Shaping an antibody against an ArsR family regulator

The surface this antibody covers is mostly helical, mixing lysines and acidic side chains with hydrophobic patches. It belongs to an ArsR family transcriptional regulator from a Candidatus Woesearchaeota archaeon.

Target sequence: MPKIGEKKIKKIKEEVLALLYDSPMNPLFTSKIADEIIRDEEFTLKILKELYTDGLINEIKTNQTGREFLARRKWTLKPTVYAQYKQLINH

Starting Fv: VH: QVQLQQSAAELARPGASVKMSCKASGYTFTDYHMHWIKQRPGQGLEWIGYIFLELDSAEYNQKFRDKTTLTADKSSSTAYMQLSSLTSEDSAVYYCARLTDDGLTFVYWGQGTLVTVSA VL: QAVVTQESALTTSPGETVTLTCRSSTGPEVNFNFANWVQEKPDHLFTGLIGGTNYRFPGVPARFSGSLIGDKAALTITGAQTEDEAIYFCALNILFNRVFGGGTKLTVL

Every structure and outcome here is computed, not measured. Numbering is sequential along each chain; binder residues carry VH or VL, and unmarked residues are the target's. Each variant is compared with the parent, the best design so far.

What is your verdict on VH L55->I + VH D101->P + VL N31->D: tighter, looser or the same? The leucine rests against K46, I47 and E50, the aspartate grazes Y52, and the asparagine has no lasting contact. Predicted binding is looser, so the parent stays. No reliable pose emerges to explain why, though proline may distort CDR-H3.

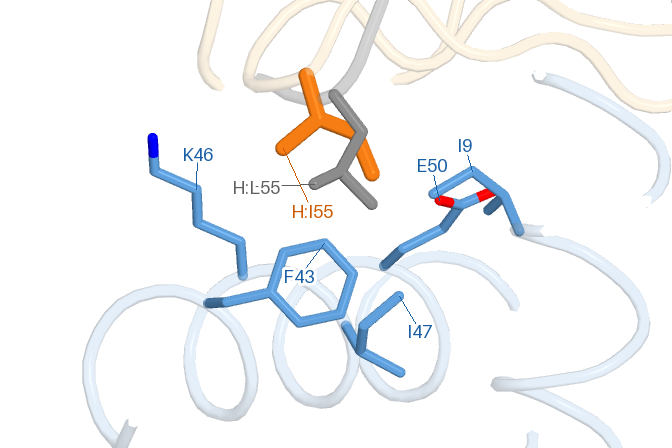
VH L55->I laid onto the parent's pose, with the old side chain gray, the new orange, and target residues including K46, I47 and E50 blue. Dashes in these pictures mark polar contacts in a single prediction; a bond that most other predictions lack is treated as absent in the text.

Does VH M34->I + VH A58->V + VL V30->A leave binding better or worse? The methionine makes no steady contact, the alanine brushes E6, and the valine lies against Q84. Better, by prediction, and this becomes the parent. VL A30 lets go of Q84, while VL L95 gains L88. The mutated residues add no contacts, so the benefit may be indirect.

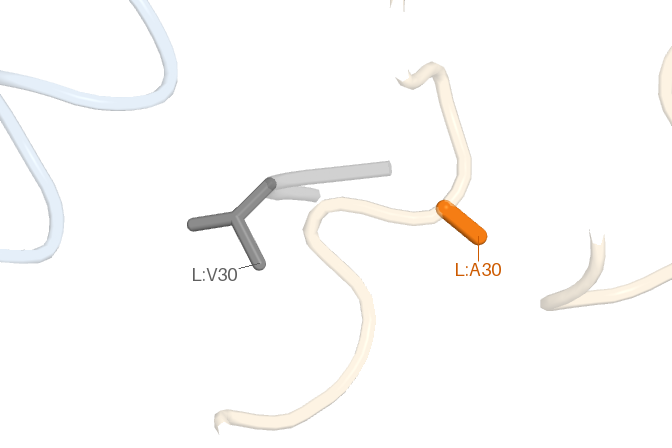
VL V30->A, with the old binder laid onto the new pose and no target residue close enough to draw.

What is the effect of VH D31->Q + VH F52->H + VH G103->Q? The phenylalanine covers K49 and E50, the aspartate skims K49 and T53, and the glycine lies loosely beside Y52 through G55. Negative, strongly so in the prediction. The variant cannot be placed reliably; losing the nonpolar ring is one possible cause.

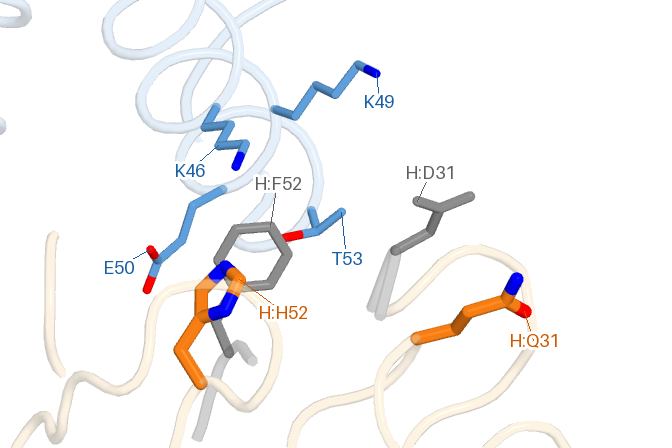
VH F52->H and VH D31->Q beside K46, K49, E50 and T53.

Does VH F52->Y + VH D101->F + VL I94->S damage the interface? VH F52 leans on K49 and E50, VH D101 grazes Y52 and T53, and VL I94 grazes Q84. Yes, predicted binding suffers badly. With no trustworthy pose, crowding by the added hydroxyl or the new CDR-H3 ring is only a guess.

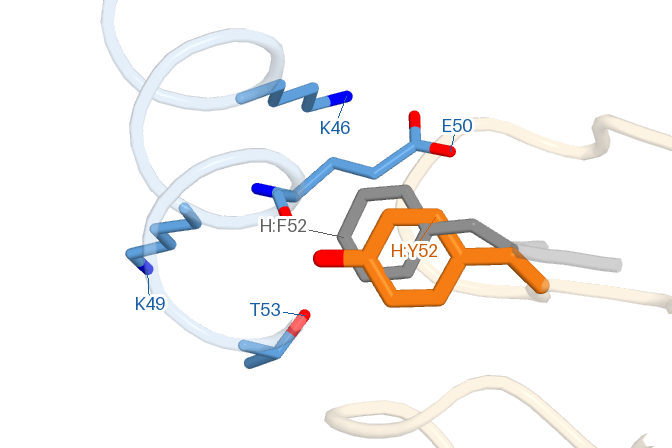
VH F52->Y beside K46, K49, E50 and T53.

Would switching to VH L55->N + VH D101->S improve the binder? The leucine nestles against F43, K46, I47 and E50; the aspartate just reaches Y52 and T53. No, it is a large predicted setback. The pose is uncertain, but polar asparagine probably suits F43 and I47 poorly.

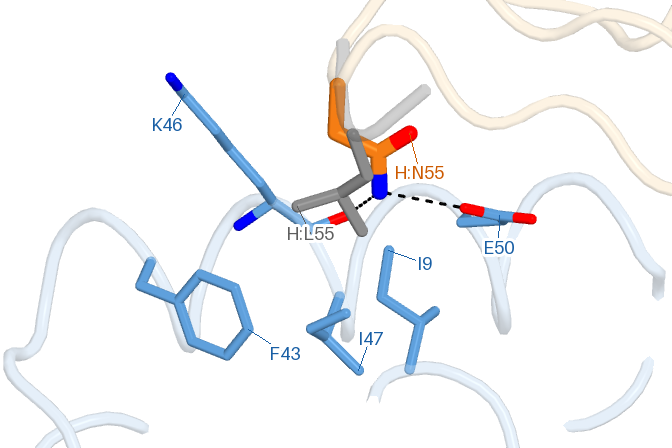
VH L55->N among I9, F43, K46, I47 and E50.

Is binding tighter, looser or the same with VH D102->N + VL F34->N + VL L95->I? The aspartate brushes Y52, G55 and K78, the phenylalanine skims G55, T80 and V81, and the leucine meets L88. Tighter, as modelled, and all three carry forward. VL N34 hydrogen-bonds to T80, and VL I95 fits against V81, Q84 and Y85, with a backbone hydrogen bond to Q84. VL N93 also bonds to the D54 backbone. A closer VL fit probably contributes.

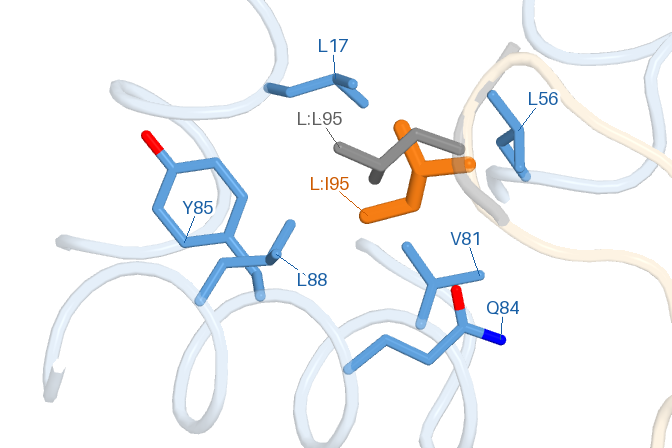
VL L95->I near V81, Q84, Y85 and L88.

Is the binder better or worse with VH L104->E + VL N31->D? The leucine only grazes K78, and the asparagine Q84. Predicted binding is better, making this the parent. VH E104 forms a salt bridge with K78, while VL D31 lightly meets T80 and A83. The charge pair is the likelier reason, though neither mutation is tested alone.

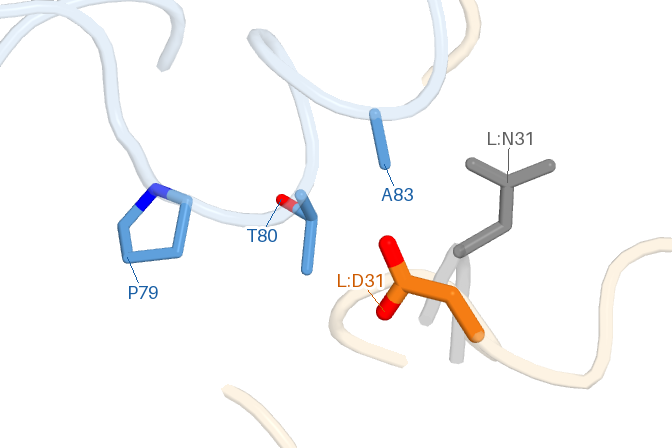
VL N31->D near P79, T80 and A83, with the old binder laid onto the new pose.

What effect does VH H33->R + VH E59->Y + VL F32->N have? The histidine hydrogen-bonds to T53 and the backbone of E50 and D54, the glutamate pairs with K10 and K13, and the phenylalanine brushes T80. The computed effect is sharply negative, without a dependable pose. Removing an acid beside two lysines is plausibly costly, and arginine may be too large for its site.

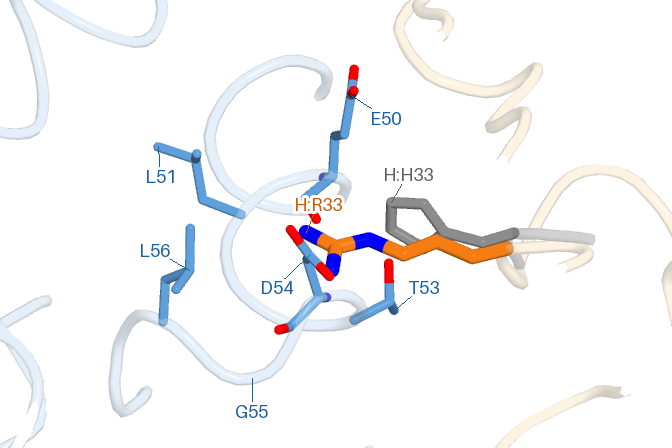
VH H33->R laid onto the parent's pose near E50, T53 and D54.

Does VH G103->N + VL N33->S + VL I94->Y harm the interface? The old residues make only glancing contact, with Y52 through G55, T80 and Q84 respectively. No, binding is expected to hold about level, and the parent stays. VH N103 settles on T53 and VL Y94 on Q84, but losses elsewhere, including the salt bridge from VH D31 to K49, may cancel these gains.

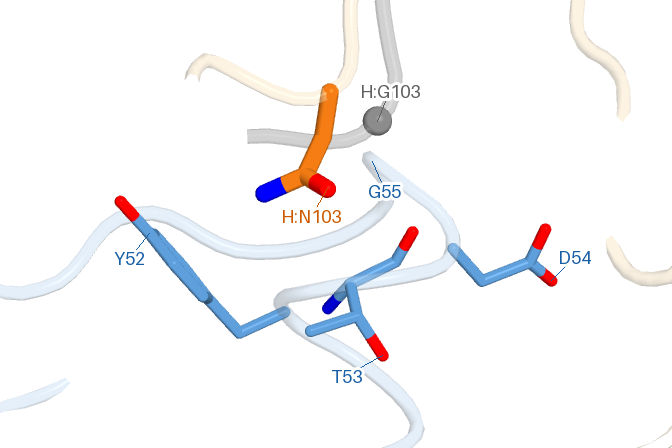
VH G103->N beside Y52, T53, D54 and G55.

Would VH F52->N + VL N33->F + VL F96->H improve on the parent? VH F52 covers K49 and E50, VL N33 grazes T80, and VL F96 sits among K13, L17, L51 and L56. No, the prediction is a major setback. No convincing pose results, but making two nonpolar contact residues polar probably sacrifices packing.

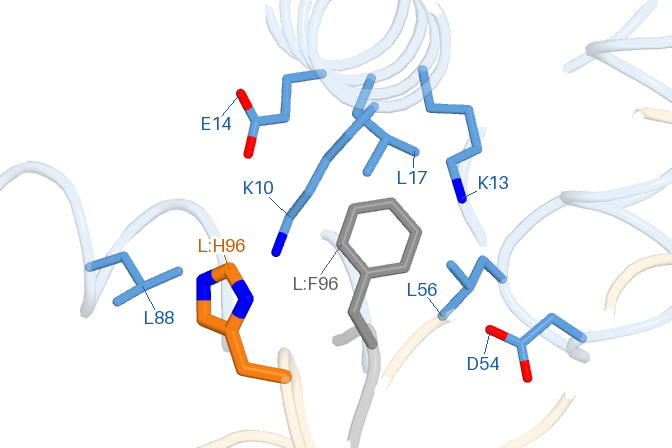
VL F96->H laid onto the parent's pose near K13, L17 and L56.

What is your verdict on VH L55->M + VL E29->Q + VL I95->M? The leucine contacts F43, K46 and I47, the glutamate has no steady partner, and the isoleucine contacts V81, Q84 and Y85. Much looser, by prediction. VH M55 keeps the same neighbors, but VL M95 trades packing against V81 and Q84 for L88, and VL N93 loses its bond to D54. The longer, unbranched side chain may unsettle CDR-L3.

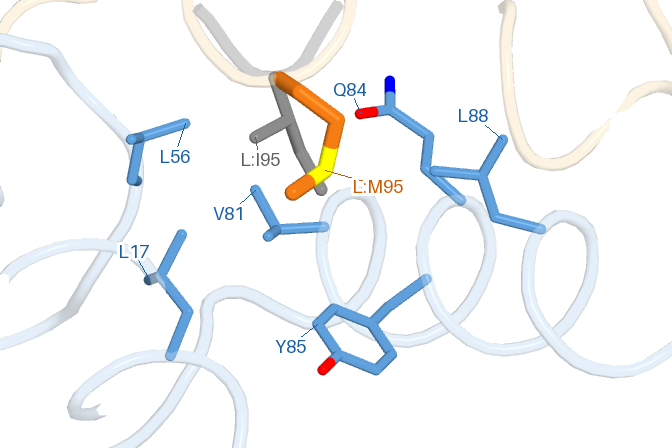
VL I95->M near V81, Q84, Y85 and L88.

With VH E59->Y + VH N102->V, does the antibody hold the target better or worse than the parent does? The glutamate forms salt bridges with K10 and K13; the asparagine rests on Y52 and has a backbone hydrogen bond with K78. Far worse, as computed. VH Y59 still lies against K10 but cannot pair charges, and VH V102 loses steady contact. Both variants carrying VH Y59 fare badly, suggesting that the acid matters.

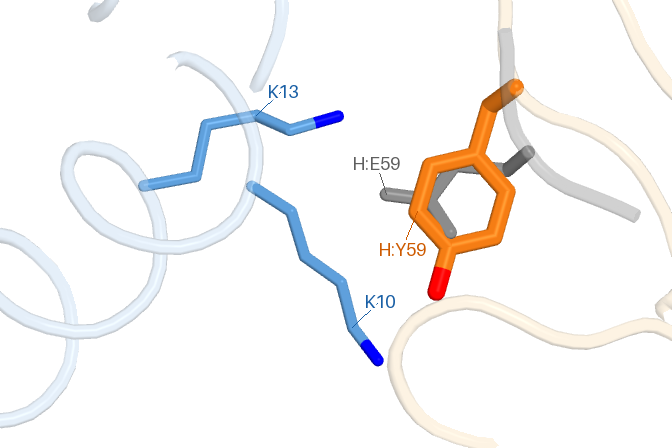
VH E59->Y beside K10 and K13.

How does VH V58->T + VL N33->H + VL N97->T affect binding? VH V58 leans on E6, VL N33 brushes T80, and VL N97 has no regular partner. Neutral, by prediction, so the parent remains. VH T58 hydrogen-bonds to E6 and VL H33 rests on T80, but VH Y50 loses its hold on E50, perhaps offsetting them.

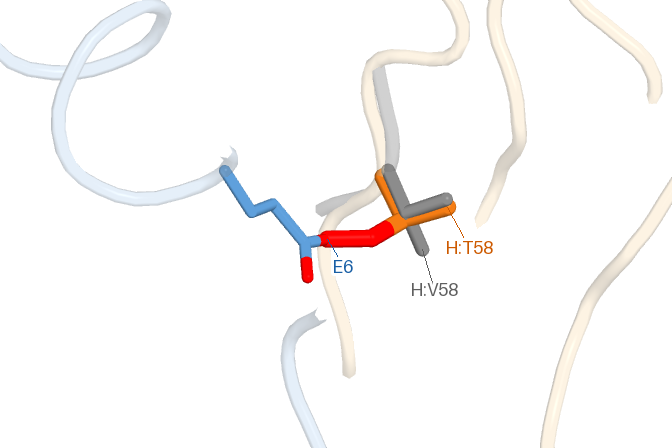
VH V58->T beside E6.

Does VH L55->I + VL P28->A damage the interface? The leucine lies against F43, K46 and I47; the proline makes no lasting contact. No, modelled binding holds, and the parent is kept. VH I55 retains K46 and I47 and exchanges F43 for E50. Isoleucine seems acceptable here, which points to the other mutations in the first variant's decline.

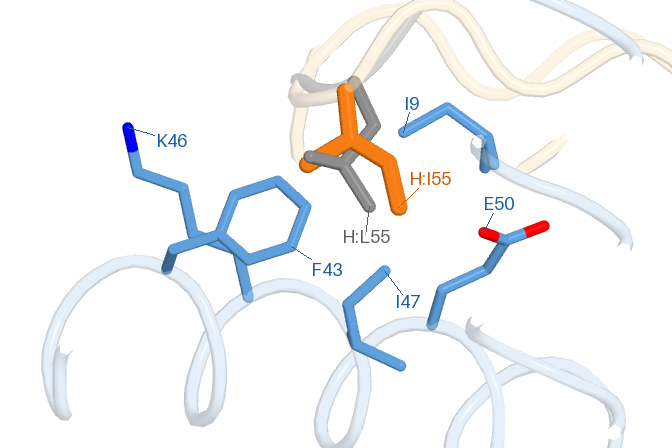
VH L55->I among I9, F43, K46, I47 and E50.

Would adopting VH H33->A + VH F52->H + VH G103->T be an improvement? The histidine bonds with E50, T53 and D54, the phenylalanine covers K49 and E50, and the glycine skims Y52 through G55. No, it is a severe predicted setback. VH A33 scarcely reaches D54, VH H52 bonds to T53 but leaves K49, and VH Y50 loses E50. Every variant replacing VH F52 fares badly, making that change the leading suspect.

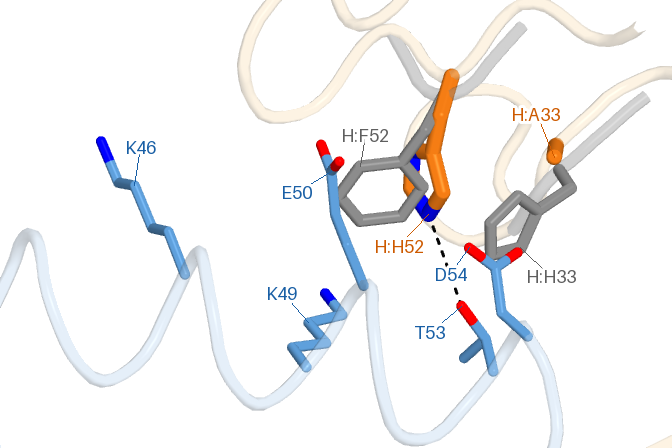
VH F52->H and VH H33->A near K49, E50, T53 and D54.

Does VH H33->A + VL N33->Q + VL R98->H leave binding better or worse? The histidine engages E50, T53 and D54, the asparagine grazes T80, and the arginine holds D54 by a salt bridge and a hydrogen bond to its backbone. Better, by prediction, and all three are kept. VH A33 and VL Q33 make no steady contact, VL H98 hydrogen-bonds to D54, and VH Y32 gains T53. These contacts do not readily explain the gain, though smaller side chains may ease crowding around D54.

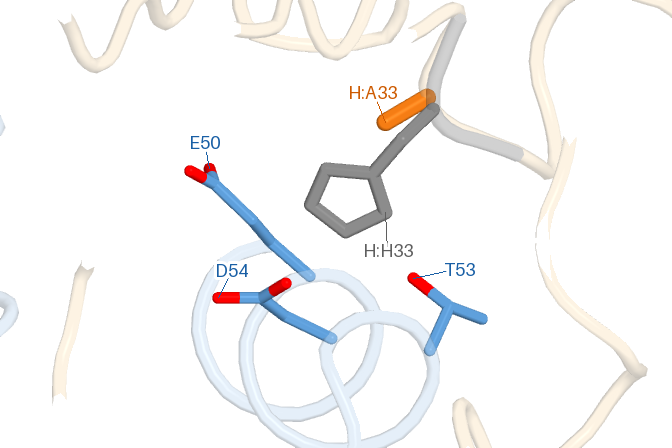
VH H33->A beside E50, T53 and D54.

This last variant is the best overall, with a confidently modelled interface and far better predicted binding than the start. Its VH carries H33->A + M34->I + A58->V + D102->N + L104->E, and its VL carries V30->A + N31->D + N33->Q + F34->N + L95->I + R98->H.

Final Fv: VH: QVQLQQSAAELARPGASVKMSCKASGYTFTDYAIHWIKQRPGQGLEWIGYIFLELDSVEYNQKFRDKTTLTADKSSSTAYMQLSSLTSEDSAVYYCARLTDNGETFVYWGQGTLVTVSA VL: QAVVTQESALTTSPGETVTLTCRSSTGPEADFQNANWVQEKPDHLFTGLIGGTNYRFPGVPARFSGSLIGDKAALTITGAQTEDEAIYFCALNIIFNHVFGGGTKLTVL

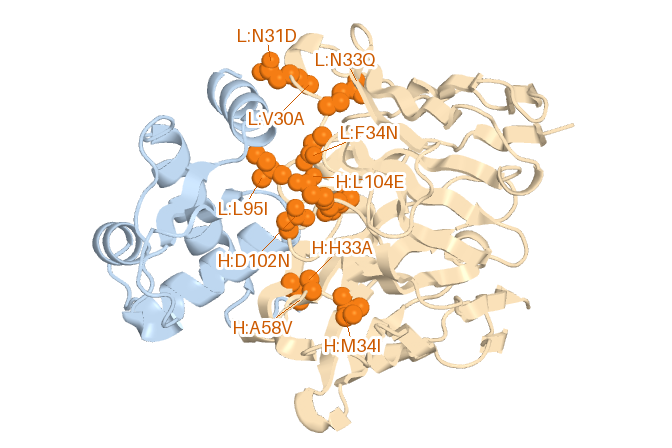
The final complex, with the target pale blue, the binder pale orange, and side chains that differ from the start as orange spheres.

The predictions favor acids facing the target's lysines: VH E59 at K10 and K13, VH D31 and VH E54 at K49, and VH E104 at K78. For packing, they favor phenylalanine at VH 52 over K49 and E50, leucine or isoleucine at VH 55 by I47, isoleucine at VL 95 against V81 and Y85, and phenylalanine at VL 96 among L17, L51 and L56. Hydrogen-bonding side chains serve the central acids, with VH Y50 and VH S57 at E50 and VL H98 at D54, while VH 33 can be small.

Because mutations always come in groups, the warnings are inferences. The predictions argue against replacing VH F52, even with tyrosine, removing the charge at VH 59, making VH 55 or VL 96 polar, and placing arginine at VH 33 or methionine at VL 95.